Student: The target is small nuclear ribonucleoprotein G from Tremellales: MSRVAQPELKKFMDRRLFLHLQGGRNVSGVLRGFDMFLNLVVDNAYEELGAGIRKPCGMVVIRGNSVSSMELLDSMRV

The starting antibody Fv is: VH: EVQLVESGGGLVQPGGSLRLSCAASGFTGEYASMHWVRQAPGKGLEWVASINLYDGYTYYADSVKGRFTISADTSKNTAYLQMNSLRAEDTAVYYCARFVVYSNGRNTFYWGQGTLVTVSS VL: DIQMTQSPSSLSASVGDRVTITCRASQSIFNYFAWYQQKPGKAPKLLIYSASSLESGVPSRFSGSRSGTDFTLTISSLQPEDFATYYCQQHYSSSLTFGQGTKVEIK

In silico complex, binder last:
């Protein structure tokens, strides 16, 4: 199980993430909050559909147990 | 049964024009995009152009920008590639491909059989 | 543009061999990635979608995997009908890009 630890989530606050969810679904968005069960509040969210297709989702709550992995999207500084 | 059928290929002189069509049938996905991919004789696959059927936005490879126009008529389930100012290096088999998003999470490509465009004096 | 670097460009193998083809993306593309097989005079045939999912009707000897930006197609025991050119393809962006292809030849 490759879940992100709670201290690492604090570093990701207000950062844009790419979330891999159970069932092969992908969501991108800005982390606005999390709880002790690692449920996430993600704003400006999109369902990532591939081939340049994104479906806007607004603000969503992602259950911690549905997240397989996550990556930081806005890590590039230049 | 899903199907993509290209048509409109043929022999054309340099500087000429040609319009390719790609008719789609049997698709049920809510979100799709259409793509043209070409393959010159003995060469690999080269992306040419795309249209996102959700928002209508178009994209082009640098090699065809300003000369080719992709469009779609959703009422006919057909995408088009208008090719102007054709050059010898545009000679290729042109495939259409459709990326389809399904509710079950299977997001994948379907391909037609291709149509040959020959640009020759 | 996202570049897909495919290797090797060609290989020779015997029936029954394990064959591995790799493709590296120039940036993260997650699982928006496919493998195709193409035989002369035919359209590309989808083998693997979403980096590791086997397309319907494709033999189980084919498998795909991803590690970061590295993608691998494996044929566990090469068969006579597997002699073809193989292409990787990214579709994370609105532009598509393909690897240059790997021609798999007998012996």
């Amino acid at each position: 199980m490759s879940r992100v630890a709670q201290p690492e989530l604090k570093k990701f606050m207000d950062r844009r993430l790419f979330l891999h969810l159970q069932g092969g679904r992908n969501v991108s968005g800005v982390l606005r909050g999390f709880d002790m069960f690692l449920n996430l509040v993600v704003d400006n969210a999109y369902e990532e559909l591939g081939a340049g297709i994104r479906k806007p989702c607004g603000m969503v709550v992602i259950r911690g147990n549905s997240v397989s992995s996550m990556e930081l999207l806005d890590s590039m500084r230049v | 049964e899903v199907q993509l059928v290209e048509s409109g290929g043929g022999l054309v002189q340099p500087g000429g024009s040609l319009r390719l069509s790609c008719a789609a049938s049997g698709f049920t996905g809510e979100y799709a995009s259409m793509h043209w991919v070409r393959q010159a004789p003995g060469k690999g696959l080269e992306w040419v152009a795309s249209i996102n059927l959700y928002d209508g936005y178009t994209y082009y490879a640098d090699s065809v920008k300003g000369r080719f126009t992709i469009s779609a008529d959703t009422s006919k389930n057909t995408a088009y590639l208008q090719m102007n100012s054709l050059r010898a290096e545009d000679t290729a088999v042109y495939y259409c491909a459709r990326f389809v998003v399904y509710s079950n999470g299977r997001n994948t490509f379907y391909w037609g059989q291709g149509t040959l465009v020959t640009v020759s004096s | 543009d996202i570049q897909m670097t495919q290797s090797p460009s060609s290989l020779s193998a015997s029936v029954g061999d394990r064959v591995t083809i790799t493709c590296r993306a120039s940036q993260s593309i997650f699982n928006y990635f496919a493998w195709y097989q193409q035989k002369p005079g035919k359209a590309p045939k989808l083998l693997i979608y979403s980096a590791s999912s086997l397309e319907s009707g494709v033999p189980s000897r084919f498998s795909g995997s991803r590690s970061g930006t590295d993608f691998t197609l494996t044929i566990s025991s090469l068969q006579p009908e597997d002699f073809a050119t193989y292409y990787c393809q990214q579709h994370y962006s609105s532009s598509l890009t393909f690897g240059q292809g790997t021609k798999v030849e007998i012996k």

Tutor: All structures and binding outcomes here are predicted by a model, and none is measured in an assay.

Student: Numbering each chain sequentially, with H: for heavy, L: for light and no prefix for the target, is it true that L:Phe30Tyr would leave binding unaffected?

Tutor: Yes, predicted binding is essentially unaffected. In CDR-L1, L:Phe30 rests against Phe18, His20, Glu71 and Leu73 on the target. Tyrosine gives up that packing and hydrogen-bonds to Glu71, while L:Leu96 picks up contact with Ala51. The gains and losses may simply cancel. The starting design remains our reference, the best so far.

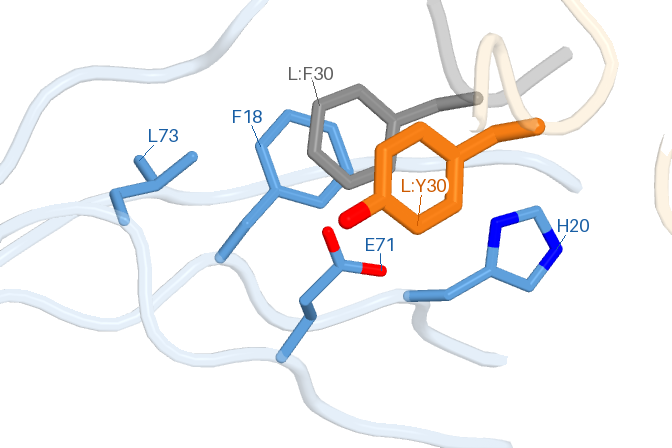
L:Phe30Tyr beside Phe18, His20, Glu71 and Leu73, with the old side chain gray, the new one orange and target residues blue. Dashes in these pictures mark polar contacts in a single prediction; the description keeps to bonds found in a majority of the models.

Student: Should L:Ser94Gln go into the affinity-maturation round?

Tutor: Yes, it seems to boost predicted binding greatly. This CDR-L3 position only grazes the target's loop at Ala51 and Gly52, before and after the change. Elsewhere, H:Tyr54 settles against Ile53 and H:Tyr31 loses its packing on Lys55. The longer glutamine might alter how the loop is seated, but the contacts do not explain so large a gain. This mutant becomes the reference.

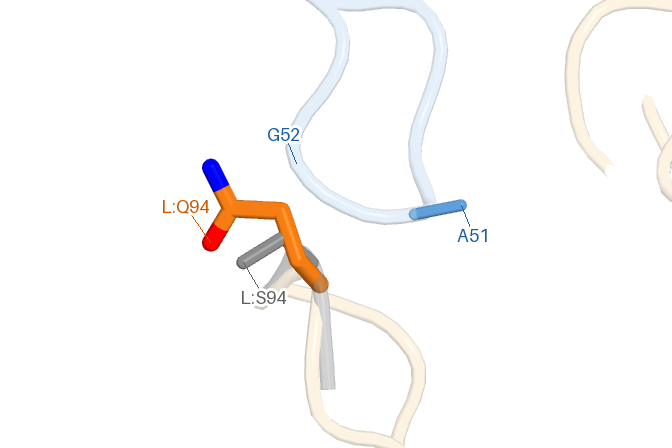
L:Ser94Gln near the target's Ala51 and Gly52.

Student: Estimate whether H:Asn104Lys together with L:His91Asp improves, impairs or maintains binding.

Tutor: The pair likely improves it, by the prediction. In CDR-H3, H:Asn104 brushes Gly23, and the lysine finds no lasting partner. In CDR-L3, L:His91 has a backbone-to-backbone hydrogen bond with Ala51. Aspartate keeps it, adds another with Gly52, and also bonds to the Ala51 backbone through its side chain. H:Phe109 now packs on Ala51, and L:Tyr92 trades its backbone bond with Gly52 for a hydrogen bond and packing with Arg54.

A short carboxylate plausibly suits a loop whose tiny side chains leave the backbone exposed, though neither change is tested alone. Both enter the reference.

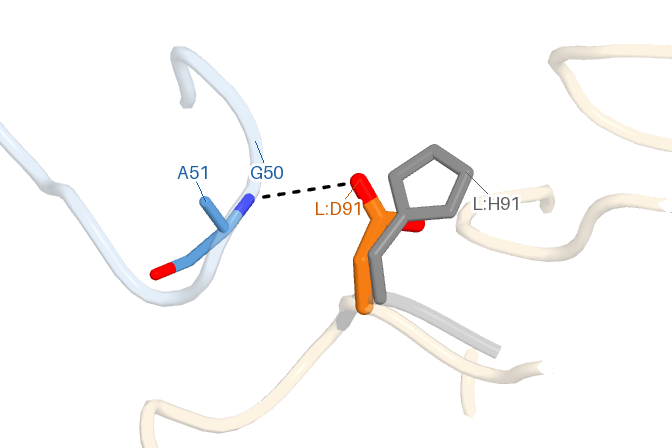
L:His91Asp beside the target's Gly50 and Ala51.

Student: Should the mutant with H:Ser33Tyr and L:Asp91Met be considered a downgrade from the reference?

Tutor: Yes, a large predicted downgrade. The model can no longer place the antibody on the target with confidence, so there are no new contacts to trust. In the reference, H:Ser33 of CDR-H1 lies at the edge of Ala51 and Ile53, and L:Asp91 holds the loop's backbone. Tyrosine could crowd the loop, and methionine cannot replace the carboxylate's hydrogen bond. Either or both may be responsible, and neither is kept.

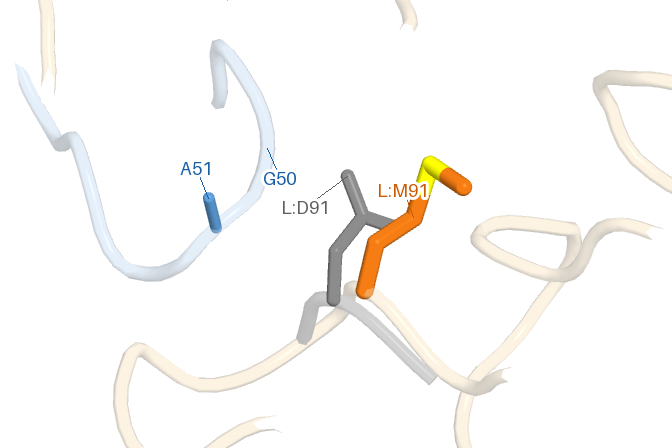
L:Asp91Met with the target's Gly50 and Ala51.

Student: Does H:Asn52Gly confer improved recognition of the target?

Tutor: No, predicted recognition worsens sharply. H:Asn52, in CDR-H2, has only a glancing contact with Ile53, and glycine has no stable contact at all. On the other chain, L:Tyr92 lets go of Arg54 and returns to its backbone bond with Gly52. The asparagine may help shape the binding site, although its slight direct contact hardly accounts for the drop. It stays in place.

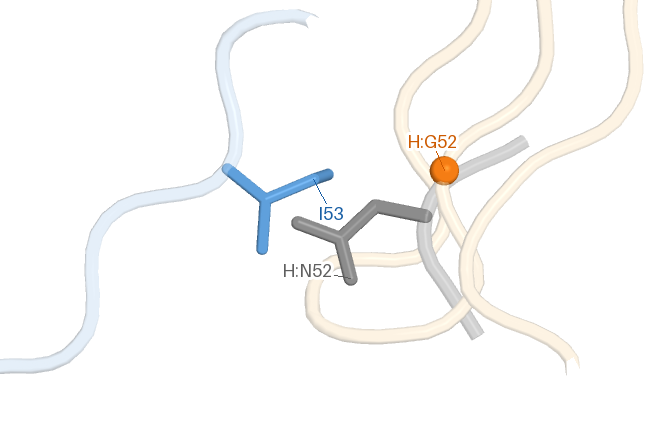
H:Asn52Gly near the target's Ile53.

Student: Could you give me your best estimate of whether L:Asn31His strengthens, weakens or preserves binding?

Tutor: It weakens binding, by this estimate. L:Asn31, in CDR-L1, packs on His20 and hydrogen-bonds to Asn26. Histidine still packs on His20 but moves its hydrogen bond to that residue too. The bulkier ring may fit these target strands less well than the compact amide. The reference keeps asparagine.

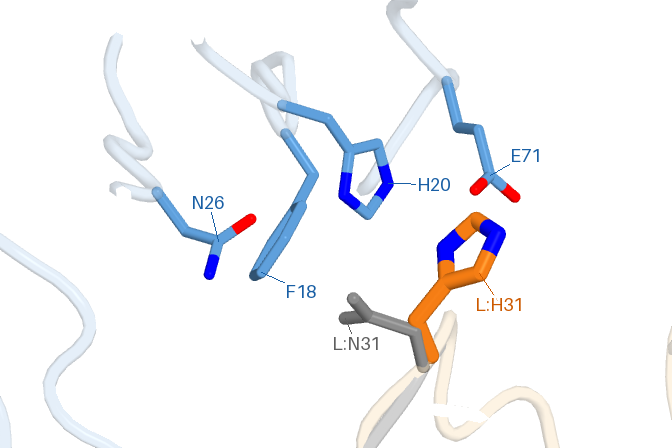
L:Asn31His among the target's Phe18, His20, Asn26 and Glu71.

Student: Is it true that H:Asn52Val would leave binding unaffected?

Tutor: No, predicted binding drops steeply. Valine packs on Ile53, which asparagine only skims, but the antibody shifts on the target. H:Tyr31 gains a hydrogen bond to Arg25, H:Asp55 a salt bridge with Lys55, and H:Tyr59 contact with Ile53. Meanwhile H:Tyr54 leaves Ile53, and both H:Phe99 and H:Val101 leave Leu49.

The new contacts apparently do not repay that lost hydrophobic packing. Since glycine and valine both do badly, I infer that asparagine's particular shape or polarity supports the reference arrangement, which we retain.

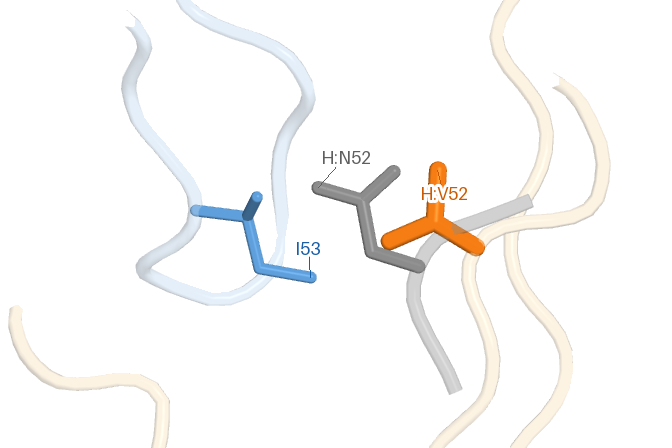
H:Asn52Val near the target's Ile53, with the old binder laid onto the new pose.

Student: Should L:Tyr32Phe go into the affinity-maturation round?

Tutor: Yes, it seems to boost binding in the model. L:Tyr32, in CDR-L1, lies against Phe18, Asn26, Glu48 and Gly50, and hydrogen-bonds to Asn26 and the Glu48 backbone. Phenylalanine keeps the packing without either bond. L:Asn31 also loses its bond to Asn26, while L:Asp91 gains packing on Ala51.

The ring appears to be what matters. Burying a hydroxyl costs it its bonds with water, and the replacements may not cover that cost. This mutant is the new reference.

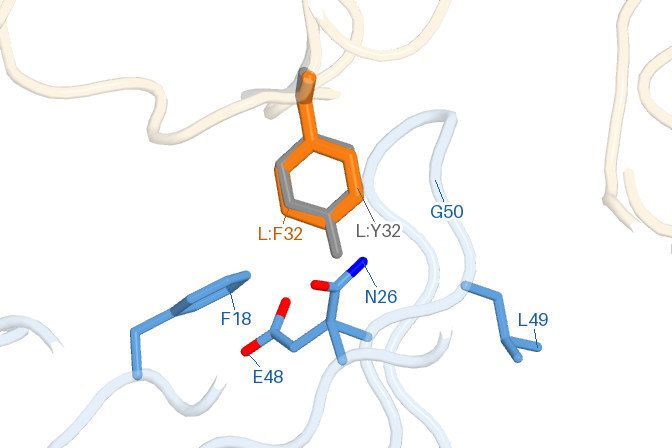
L:Tyr32Phe against the target's Phe18, Asn26, Glu48, Leu49 and Gly50.

Student: Estimate whether L:Phe30Tyr together with L:Asn31Ser improves, impairs or maintains binding.

Tutor: The prediction is that it likely impairs binding. This time L:Tyr30 packs on Phe18, Glu71 and Leu73 just as phenylalanine does. Serine, however, only brushes His20 and Asn26, whereas L:Asn31 packs on His20. That lost contact is the natural suspect, since L:Phe30Tyr alone is neutral in the starting design, but the serine is not tested separately. We keep neither change.

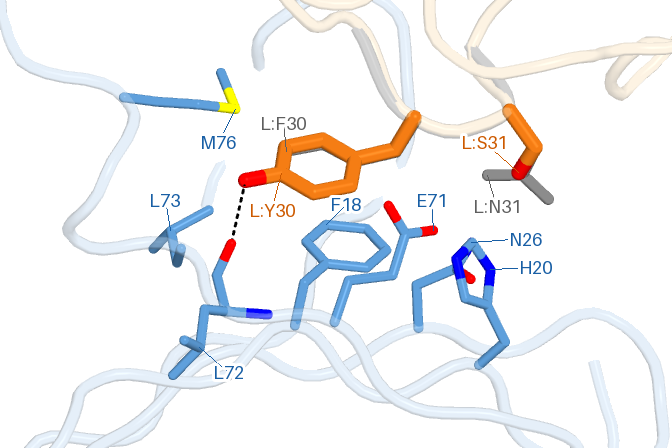
L:Phe30Tyr and L:Asn31Ser near the target's Phe18, His20, Asn26, Glu71, Leu72, Leu73 and Met76.

Student: Should the mutant with H:Gly105Pro and L:Ser28Thr be considered a downgrade?

Tutor: No, it is predicted to be essentially a lateral move. Neither position, in CDR-H3 and CDR-L1 respectively, holds a contact with the target before or after. H:Tyr102 gains a hydrogen bond to Glu47 and packs on Glu47 and Leu49, with no evident benefit. The reference stands.

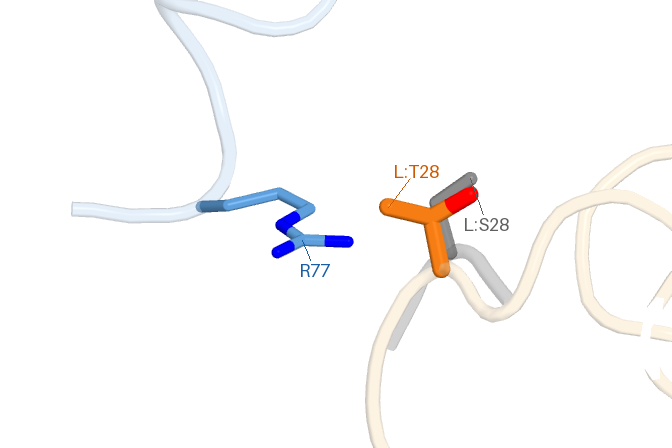
L:Ser28Thr with the target's Arg77.

Student: Does H:Ser33Arg confer improved recognition of the target?

Tutor: No, recognition is predicted to be far worse. Where serine skirts Ala51 and Ile53, arginine packs on Ala51 and hydrogen-bonds to its backbone. Those contacts look helpful and do not explain the loss. A long, charged side chain may be costly to fit beside this loop. The mutant containing H:Ser33Tyr also fares badly, which is consistent with limited room, though it carries a second change. Serine stays.

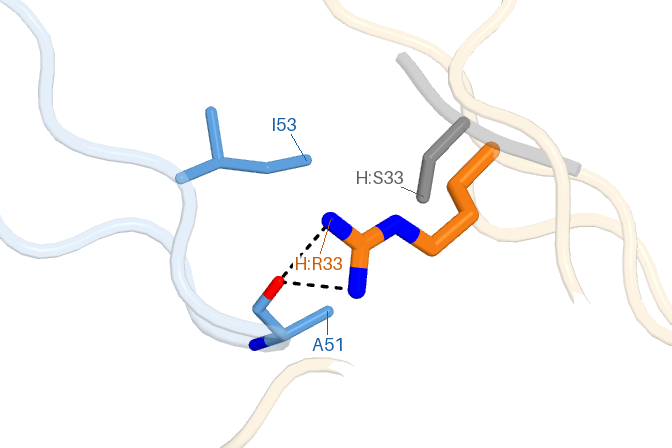
H:Ser33Arg beside the target's Ala51 and Ile53.

Student: What is your best estimate for L:Ser28Thr with L:Glu55Gln: does it strengthen, weaken or preserve binding?

Tutor: It preserves binding, by this estimate. Threonine adds a methyl group in CDR-L1 and glutamine removes a charge in CDR-L2, but neither the old nor the new side chains engage the target. The reference is unchanged.

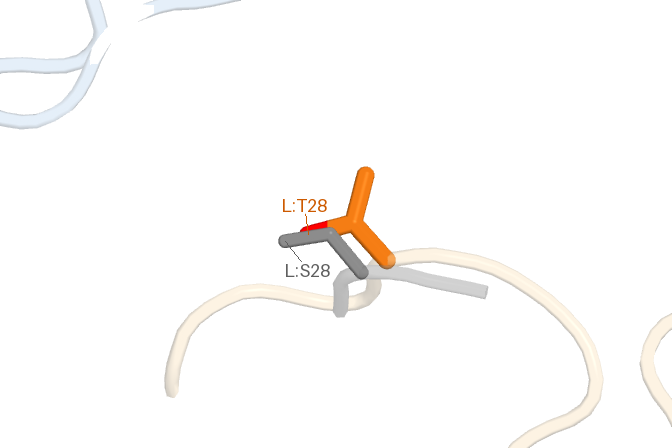
L:Ser28Thr, with no target residue close enough to draw.

Student: Is it true that L:Ser28Thr alone would leave binding unaffected?

Tutor: Yes, it is essentially unaffected in the prediction. Both small hydroxyl side chains stay clear of the target, so the extra methyl presumably has nothing to pack on. We leave serine there.

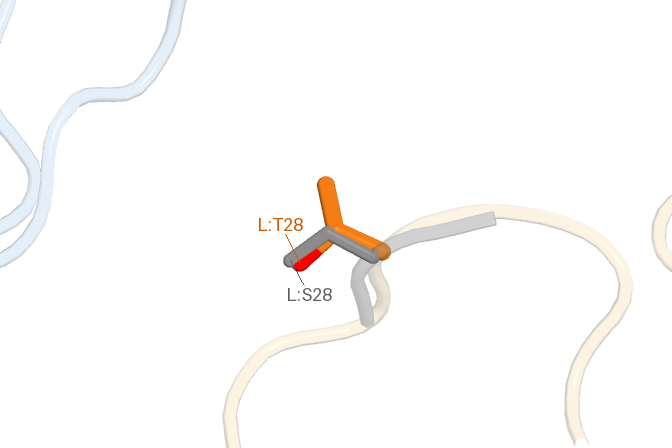
L:Ser28Thr on its own, with no target residue within drawing range.

Student: Should L:Glu55Gln alone go into the affinity-maturation round?

Tutor: It is optional, as computed binding seems unaffected. Neither glutamate nor glutamine has a steady partner on the target, so this charge appears to matter little. The reference keeps glutamate.

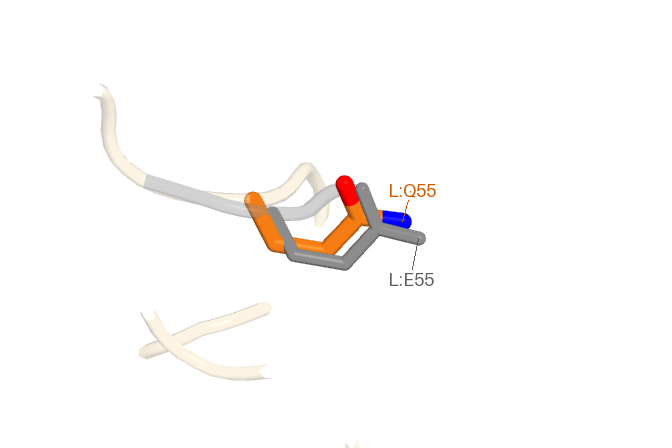
L:Glu55Gln, with no target residue near enough to show.

Student: Estimate whether H:Gly105Pro alone improves, impairs or maintains binding.

Tutor: It likely maintains predicted binding. Proline, like glycine, stays off the target. H:Tyr102 again bonds to and packs on Glu47, and H:Asn52 packs on Ile53. Proline may reshape CDR-H3 by restricting its backbone, but the added contacts bring no clear gain, and it is not carried forward.

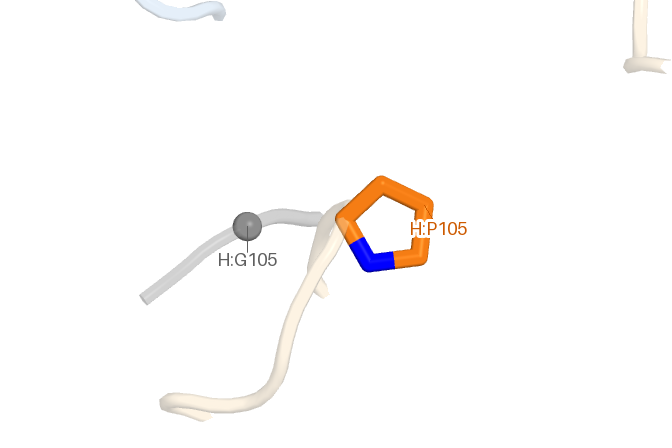
H:Gly105Pro, with no target residue close enough to draw.

Student: Which design comes out best overall?

Tutor: The one carrying L:Ser94Gln, H:Asn104Lys, L:His91Asp and L:Tyr32Phe. It is predicted to bind far better than the start, with a confidently modelled interface: VH: EVQLVESGGGLVQPGGSLRLSCAASGFTGEYASMHWVRQAPGKGLEWVASINLYDGYTYYADSVKGRFTISADTSKNTAYLQMNSLRAEDTAVYYCARFVVYSKGRNTFYWGQGTLVTVSS VL: DIQMTQSPSSLSASVGDRVTITCRASQSIFNFFAWYQQKPGKAPKLLIYSASSLESGVPSRFSGSRSGTDFTLTISSLQPEDFATYYCQQDYSQSLTFGQGTKVEIK

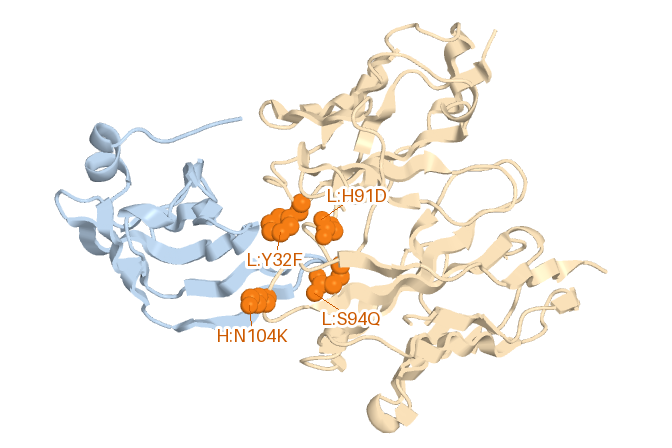
The whole final complex, with the target pale blue, the binder pale orange and side chains that differ from the start as orange spheres.

Student: What does this target want from a binder?

Tutor: The predictions favor a close grip on the stretch from Leu49 to Lys55. Hydrophobic side chains cover it: H:Phe99 and H:Val101 on Leu49, H:Phe99 and H:Phe109 on Ala51, and H:Tyr54 on Ile53 and Lys55. Polar residues meet its backbone: H:Asn107 at Leu49, L:Asp91 at Ala51 and Gly52, and, in the final model, L:Gln94 at Gly52. L:Tyr92 holds Arg54.

On the neighboring strands, they favor aromatic rings against Phe18, with phenylalanine preferred to tyrosine at L:32 and either tolerated at L:30. L:Asn31 suits His20, and the framework residue L:Arg66 forms a salt bridge with Glu71.

They argue against bulk at H:33, glycine or valine at H:52, histidine and probably serine at L:31, and shifts that give up the packing on Leu49. The changes at L:28, L:55 and H:105 make little difference. An extra hydrogen bond is no guarantee here, and the predictions seem to favor a snug fit around the target's loop.